Q: The target is a DUF6916 domain-containing protein from Paenibacillus, possibly a single domain of it.

Target sequence: MTEVQAYKNAVNGKFQVLGVEPLLELELVNVEDRGVSGGYESFTLVFRGPQTPFIPQQTIVLRHADLEDEAMLVVPIGQDASGYKYEAVFNRLAQL

Starting antibody Fv, with each chain numbered sequentially: VH: QVHLQQSGAELMKPGASVKISCKATGYSITNAPMEWVKQRPGHGLEWLGEINAYLDITHYNEKFKGKATFTTDTSSNTAYMQLSSLTSEDSAVYYCSRHTFIGPLPYWGQGTSVTVSS VL: DIVMTQATPSIPVTPGESVSISCRSNKSLLDDDDDTNLYWFLQRPGQSPRLLIFRVSNRLSGVPDRFSGSGSGTAFTLRISRVEAADVGIYFCLQRDGVHLTFGAGTKLELK

Predicted starting complex, target first:
């Protein structure tokens, strides 16, 4: 289980979308860390992807060179001149 | 199977408006942007713009801003393009085309011929 | 604005010959991430265009390996080895810059 600090350290890093040809990468542009509440850790990763393709809401597996592979539900949230923005929301049991 | 079925040919008078439909089957139009393309003999292919029905974002080629208007109806899984104030320059075949992971325009509708008579 | 030029409007061919179709841009198509959004389409008579090659050199599934794309920067080539009668039609290049798409004027491949 990747710690939220590892994602914070990976901001501006490229994440490969596994199982997709040709190579598709997303850039992690922000981590919104909401901490722990009610025993649950909550944070949001914001990614930027290219203008092509548009990724509809779905679970994808993302790979970063310094992190373990992680399956994430990504949701498109916007588009600008550089491409699309996506978010992945984590709400998981905090470590005891 | 992805399929884009366009409405039939239109014979129009100058100054009128026309609305072309593009019904998608095999995927939801909220899952991929739709491109619109114009083809006139001797003028090649021109991109009119795109619409993303999920984000409700539309981009127009500046040359066709005010001429073309894109809409969608998600309940019928159909994209529309309206052309206004028709002139002979609007006589063309118009295509809808869907994005995929490999790039723009791998799936095309069959085309809709618009003829503007004098 | 990016302008895509296909300088040769028509190329007569005999089946079995190889042919090259050129496409040039007025500006480099190499983006900040070293990607080039350059595509090749074939439109057979009476049909919609269909994608052959994406991102310069990648064949779409089902496209024969006798089709190949190459080039970089401002100059791109589609090569067809051992042309068949079914290869006749109009070949277009397309580029994407941001959201915008720009087509070349097309090169018609005709039987002699």

A: All structures and binding effects described here are computed predictions rather than measurements.

Q: What does light-chain V99I, in CDR-L3, do?

A: Predicted binding is about the same. Valine only grazes the target's Gln51 and Gln79, and the slightly longer isoleucine also brushes Asp80 without gaining a firm hold. The starting design remains the current lead.

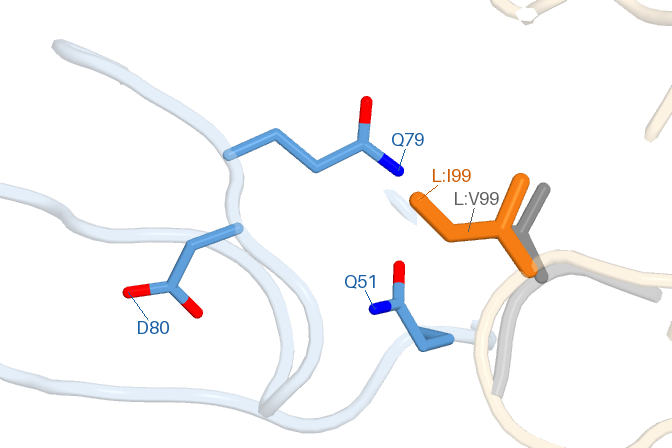
Light-chain V99I near target Gln51, Gln79 and Asp80, with the old side chain gray, the new one orange and target residues blue. Only one of the repeated predictions is pictured each time, with dashes for its possible hydrogen bonds; the text counts only contacts that most of the models share.

Q: How about heavy-chain L55R, in CDR-H2?

A: It is predicted to impair binding severely. The leucine rests against the target's Phe54, Pro76, Ile77, Gly78 and Tyr84, a largely nonpolar patch. With arginine, the antibody has no reliable modelled placement. A long, charged side chain probably fits poorly where leucine can shield greasy surface from water.

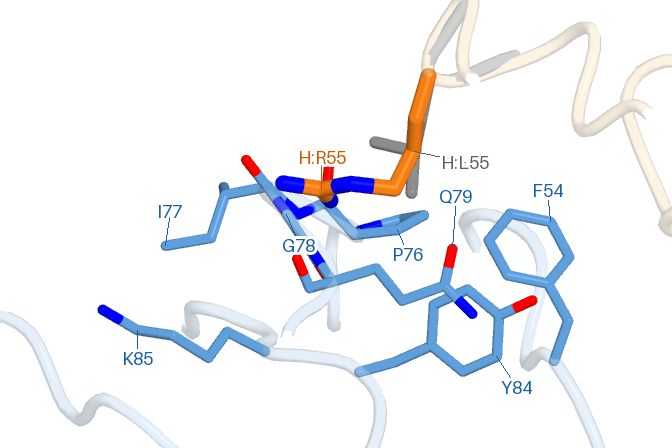
Heavy-chain L55R, overlaid on the earlier design's pose, with target Phe54, Pro76, Ile77, Gly78 and Tyr84.

Q: And heavy-chain P33I, in CDR-H1?

A: This variant underperforms badly in silico. The proline lies against the target's Phe54, and with isoleucine the predicted complex becomes uncertain. Both residues are nonpolar, so the position may depend on proline's compact ring or its restraint of the backbone.

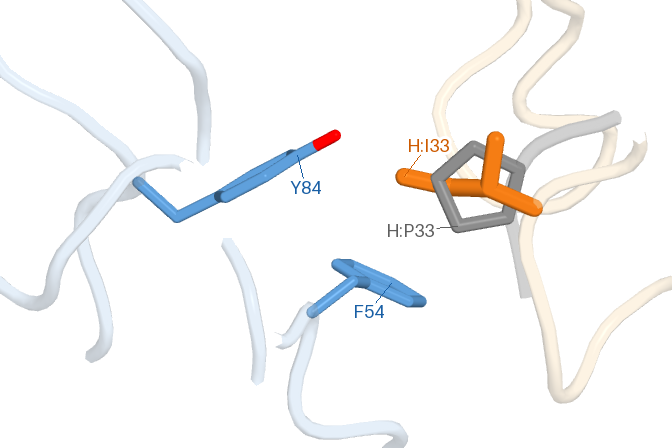
Heavy-chain P33I with target Phe54 and Tyr84.

Q: What happens with heavy-chain L55Y/I57K plus light-chain G98H/V99Y?

A: Predicted binding is far weaker, with no dependable pose. Originally, heavy-chain Ile57 skims the target's Gln79, while light-chain Gly98 and Val99 lightly touch Gln51. Replacing the well-seated heavy-chain Leu55 with a bulky tyrosine is a plausible cause, but the edits cannot be judged separately.

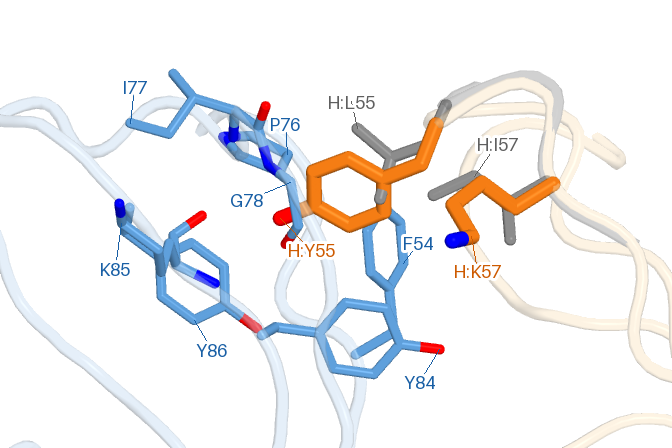
Heavy-chain L55Y/I57K, overlaid on the earlier design's pose, near target Phe54, Pro76, Ile77 and Tyr84.

Q: What about heavy-chain A32W/P33W/H99Y/P104L, across CDR-H1 and CDR-H3?

A: The combination is predicted to diminish binding sharply. The original Ala32 and Pro33 face the target's Phe54, and the original His99 and Pro104 just reach its Thr52. Every replacement is larger, and the variant finds no convincing placement. Crowding could be responsible, as could losing the proline at position 33.

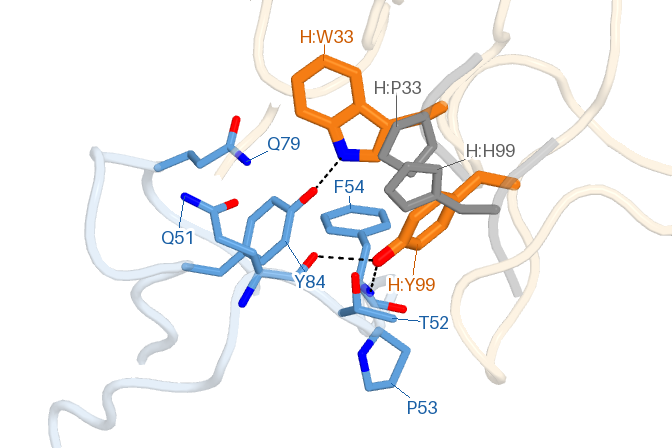
Heavy-chain P33W/H99Y near target Gln51, Thr52, Pro53 and Phe54.

Q: How does light-chain G98E, in CDR-L3, fare?

A: It performs about like the current lead in silico. Glycine makes glancing contact with the target's Gln51 and Ala81, whereas glutamate settles against Ala81. Light-chain Arg55 also gains a hydrogen bond to the backbone of target Thr52, and light-chain Arg96 leans on Gln51. These additions bring no clear predicted benefit, so the edit is not kept.

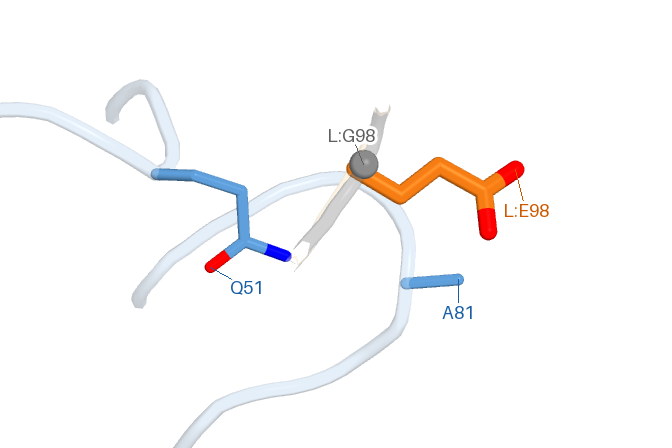
Light-chain G98E with target Gln51 and Ala81.

Q: What does heavy-chain F101M do in CDR-H3?

A: Predicted binding hardly changes. Phenylalanine covers the target's Val20, Leu24 and Pro53, while methionine keeps Val20 and Pro53 but loses Leu24. This nonpolar patch seems to accept a flexible side chain in place of an aromatic ring.

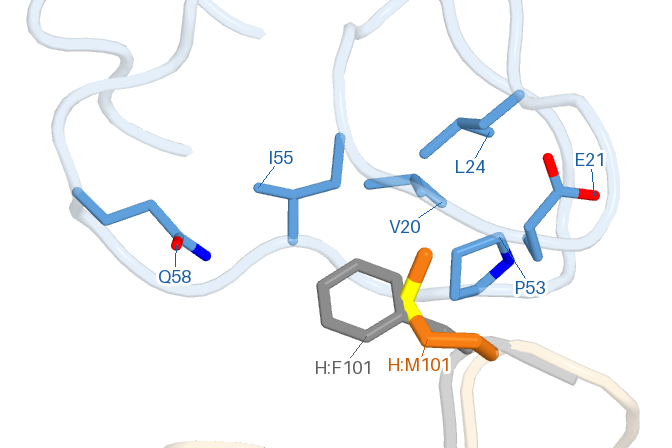
Heavy-chain F101M with target Val20, Leu24 and Pro53.

Q: And heavy-chain S28T/F101Y with light-chain R96H/V99P?

A: Together they leave predicted binding roughly level. The tyrosine keeps the target's Val20 and Pro53, trading Leu24 for Glu21 and Pro22. Light-chain His96 only brushes Gln51 and Thr52, losing arginine's hydrogen bond to Thr52. Light-chain position 99 stays peripheral, and heavy-chain position 28 has no lasting contact either way. Gains and losses may cancel, or each may be small.

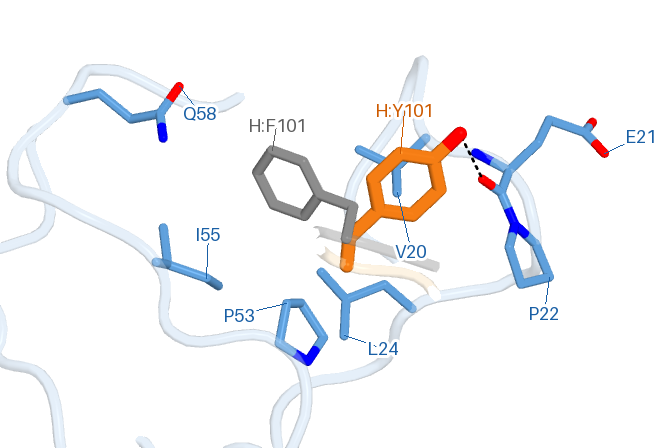
Heavy-chain F101Y with target Val20, Glu21, Pro22 and Pro53.

Q: What about heavy-chain F101I?

A: In silico, it roughly ties with the current lead. Isoleucine retains phenylalanine's contacts with the target's Val20, Leu24 and Pro53 and adds Pro22. A branched aliphatic side chain appears to suit the patch too, but the starting design stays in place.

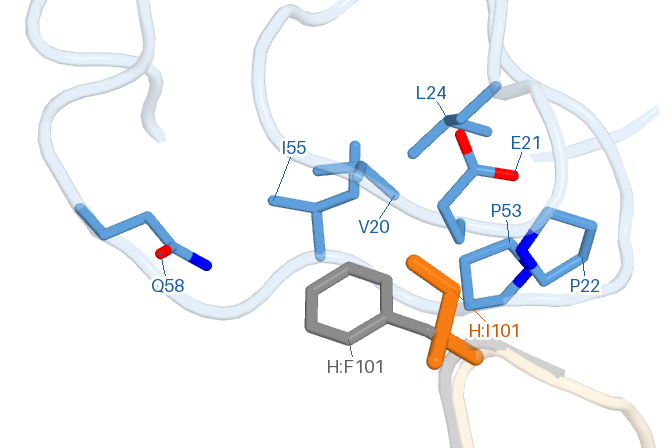
Heavy-chain F101I with target Val20, Pro22, Leu24 and Pro53.

Q: How do heavy-chain A32G/Y54H/L55Y and light-chain V99G work together?

A: They are predicted to impair binding greatly. The original heavy-chain Tyr54 and Leu55 both press against the target's Phe54 and Pro76, while the residues replaced by glycine make only faint contacts. The variant has no trustworthy pose. Disturbing the CDR-H2 pair is a likely explanation, though no single edit can be blamed.

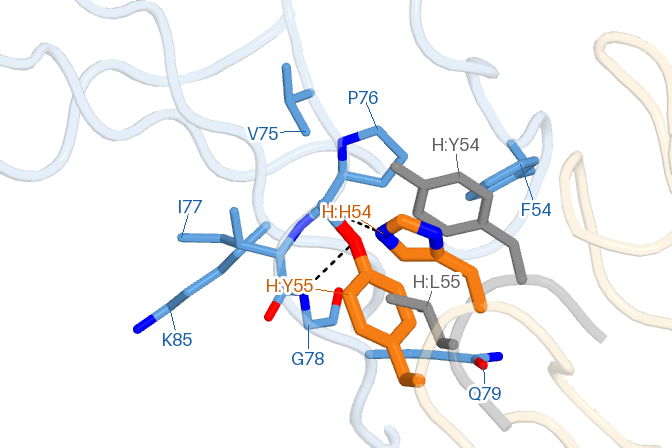
Heavy-chain Y54H/L55Y near target Phe54, Pro76, Ile77 and Gly78.

Q: What is the effect of heavy-chain G103F, in CDR-H3?

A: Predicted binding is weaker. Glycine just reaches the target's Thr52, and phenylalanine instead grazes Glu21, while heavy-chain Phe101 picks up target Ile55. The new ring finds little to rest on and may distort the loop, although the contacts alone do not settle the cause.

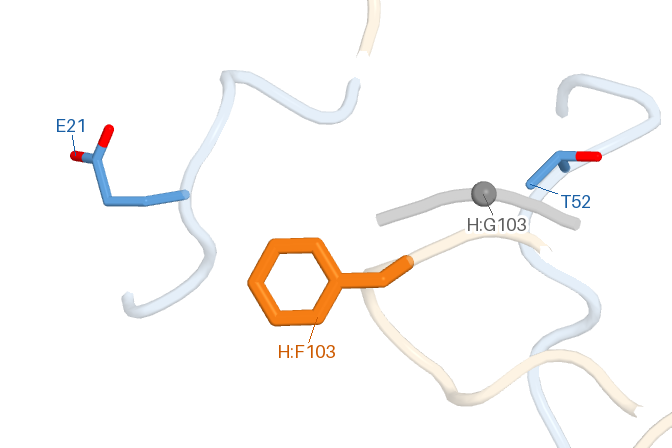
Heavy-chain G103F with target Glu21 and Thr52.

Q: What about heavy-chain H99Q with light-chain N37E/L60V/V99I?

A: This variant outperforms the current lead in silico and replaces it, with all four edits carried forward. In CDR-H3, histidine only skims the target's Gln51 and Thr52, but glutamine sits against Thr52 and hydrogen-bonds to the backbone of Phe54. In CDR-L1, Glu37 forms a hydrogen bond to target Thr52, where asparagine has no steady contact.

Light-chain position 60 stays off the interface, light-chain Ile99 adds faint contacts with target Asp80 and Ala81, and heavy-chain Phe101 loses Leu24. Since V99I alone makes little difference, the new hydrogen bonds are plausible contributors, but neither is tested separately.

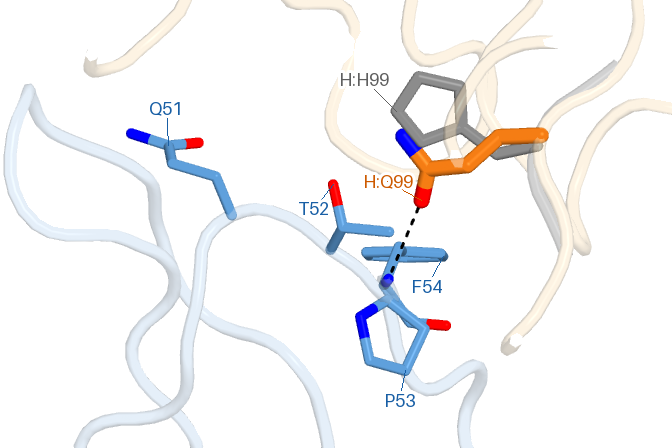
Heavy-chain H99Q with target Gln51, Thr52, Pro53 and Phe54.

Q: How does heavy-chain G103A compare with that design?

A: Predicted binding is essentially unchanged. Alanine, like glycine, only brushes the target's Thr52. Heavy-chain Phe101 regains Leu24 and light-chain Ile99 settles onto Ala81, but heavy-chain Gln99 no longer rests on Thr52. The position seems to tolerate a methyl group better than a large ring. The current lead keeps glycine.

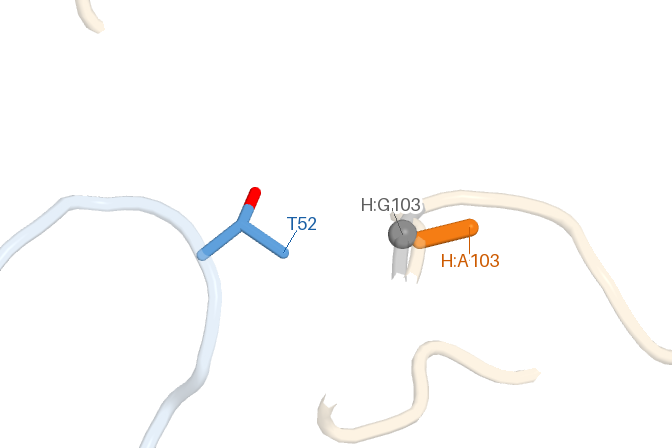
Heavy-chain G103A with target Thr52.

Q: And heavy-chain P106A, also in CDR-H3?

A: It is predicted to improve binding, and the variant becomes the current lead. Neither proline nor alanine contacts the target steadily. However, heavy-chain Gln99 gains a hydrogen bond to the backbone of target Gln51 and comes to rest against Pro53. Removing proline's constraint may let the loop seat that glutamine better.

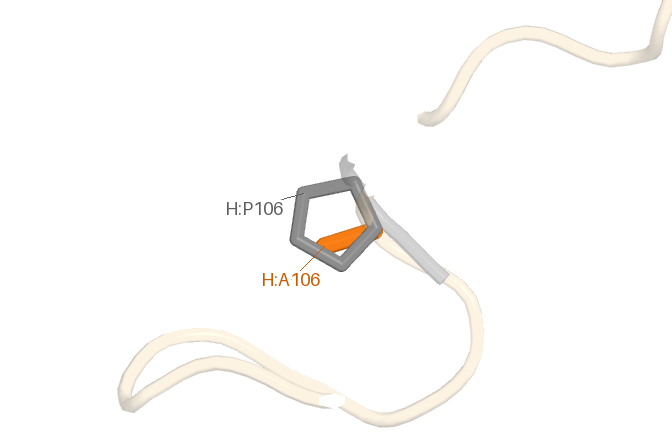
Heavy-chain P106A, with no target residue close enough to be drawn.

Q: What does light-chain R55H, in CDR-L2, do?

A: It makes no clear difference to predicted binding. In the current lead, arginine hydrogen-bonds to the backbone of the target's Thr52. The shorter histidine makes no lasting contact, and heavy-chain Pro104 also loses its hold on Thr52. Those contacts appear dispensable here, but the edit offers no advantage and is not kept.

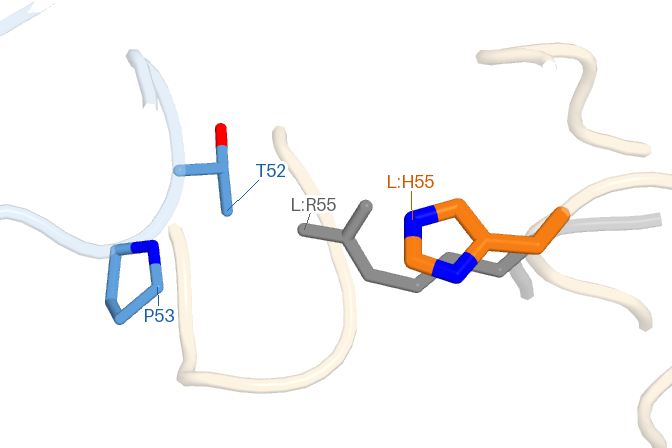
Light-chain R55H with target Thr52 and Pro53.

Q: What does heavy-chain F101I do in the current lead?

A: Here it is predicted to boost binding, and it is carried forward. Phenylalanine in this background covers only the target's Val20 and Pro53, while isoleucine also reaches Glu21, Pro22 and Leu24. The same edit is neutral in the starting design, where phenylalanine still touches Leu24. The intervening edits may have shifted the loop so that the branched side chain fits better.

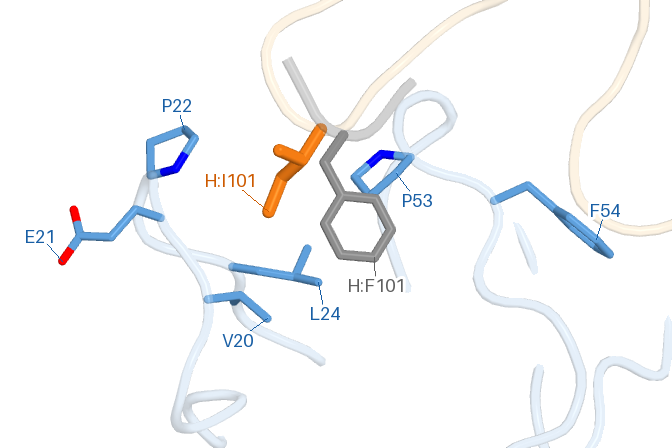
Heavy-chain F101I with target Val20, Glu21, Pro22, Leu24 and Pro53.

Q: What about heavy-chain Y54S/L55E/I101L with light-chain I99L?

A: Predicted binding is much weaker. On the heavy chain, Ser54 keeps the target's Phe54 but loses tyrosine's contact with Pro76 and its hydrogen bond to Gln57. Glu55 gives up target Ile77, Gly78 and Tyr84, and Leu101 retains only Val20 and Pro53. Light-chain Leu99 lies against Gln79 and Asp80, as isoleucine does.

Heavy-chain Gln99 also loses its links to target Gln51 and Pro53, and a new hydrogen bond from heavy-chain Asn52 to Tyr84 does not compensate. Poorer coverage of both nonpolar patches probably matters, though each edit's share is unknown. The current lead stands.

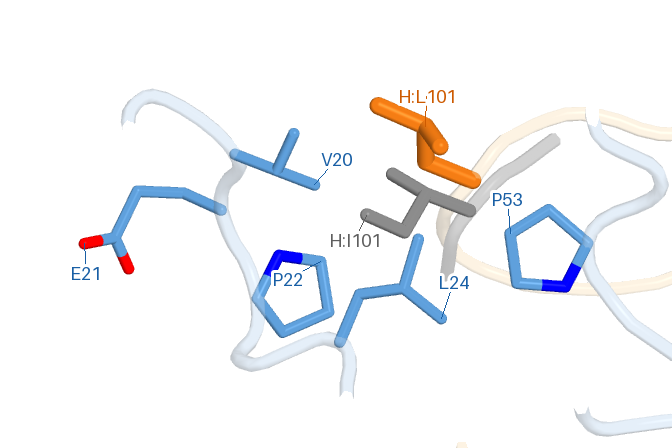
Heavy-chain I101L with target Val20, Glu21, Pro22, Leu24 and Pro53.

Q: Which design is best overall?

A: The one with heavy-chain H99Q/F101I/P106A and light-chain N37E/L60V/V99I. It far outperforms the starting design in silico, and its interface is predicted with confidence.

Final sequence: VH: QVHLQQSGAELMKPGASVKISCKATGYSITNAPMEWVKQRPGHGLEWLGEINAYLDITHYNEKFKGKATFTTDTSSNTAYMQLSSLTSEDSAVYYCSRQTIIGPLAYWGQGTSVTVSS VL: DIVMTQATPSIPVTPGESVSISCRSNKSLLDDDDDTELYWFLQRPGQSPRLLIFRVSNRVSGVPDRFSGSGSGTAFTLRISRVEAADVGIYFCLQRDGIHLTFGAGTKLELK

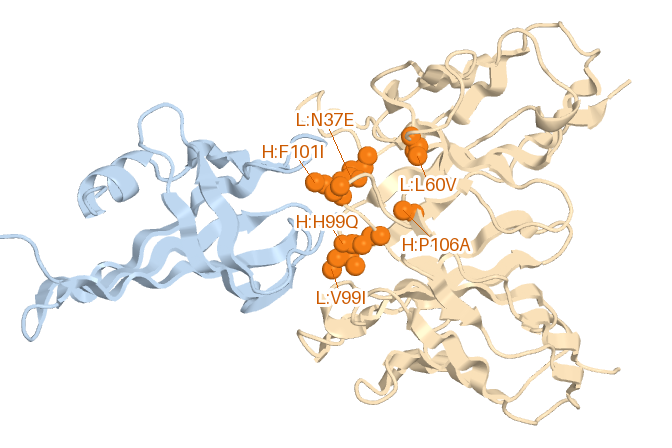
The whole final complex, with the target pale blue, the binder pale orange and side chains that differ from the start as orange spheres.

Q: What does this target want from a binder?

A: The predictions favor close nonpolar coverage of two patches. Around the target's Phe54, Pro76 and Tyr84, they favor keeping heavy-chain Pro33, Tyr54 and Leu55. On the Val20, Pro22, Leu24 and Pro53 patch, several hydrophobic residues are tolerated at heavy-chain position 101, with isoleucine preferred to phenylalanine in the later background.

Along the target's loop from Gln51 to Phe54, the favored designs use heavy-chain Gln99 to hydrogen-bond to the backbone, apparently helped by alanine at heavy-chain position 106. Polar contacts complete the modelled interface: heavy-chain Glu50 and His59 bond to target Gln79, light-chain Arg96 bonds to Thr52, and light-chain Asp32 forms a salt bridge with Lys14. Light-chain positions 55, 98 and 99 look more forgiving.

The predictions argue against larger replacements for heavy-chain Pro33 and a bulky ring at heavy-chain position 103. They also disfavor charged or aromatic replacements for heavy-chain Leu55, although only arginine is tested there alone.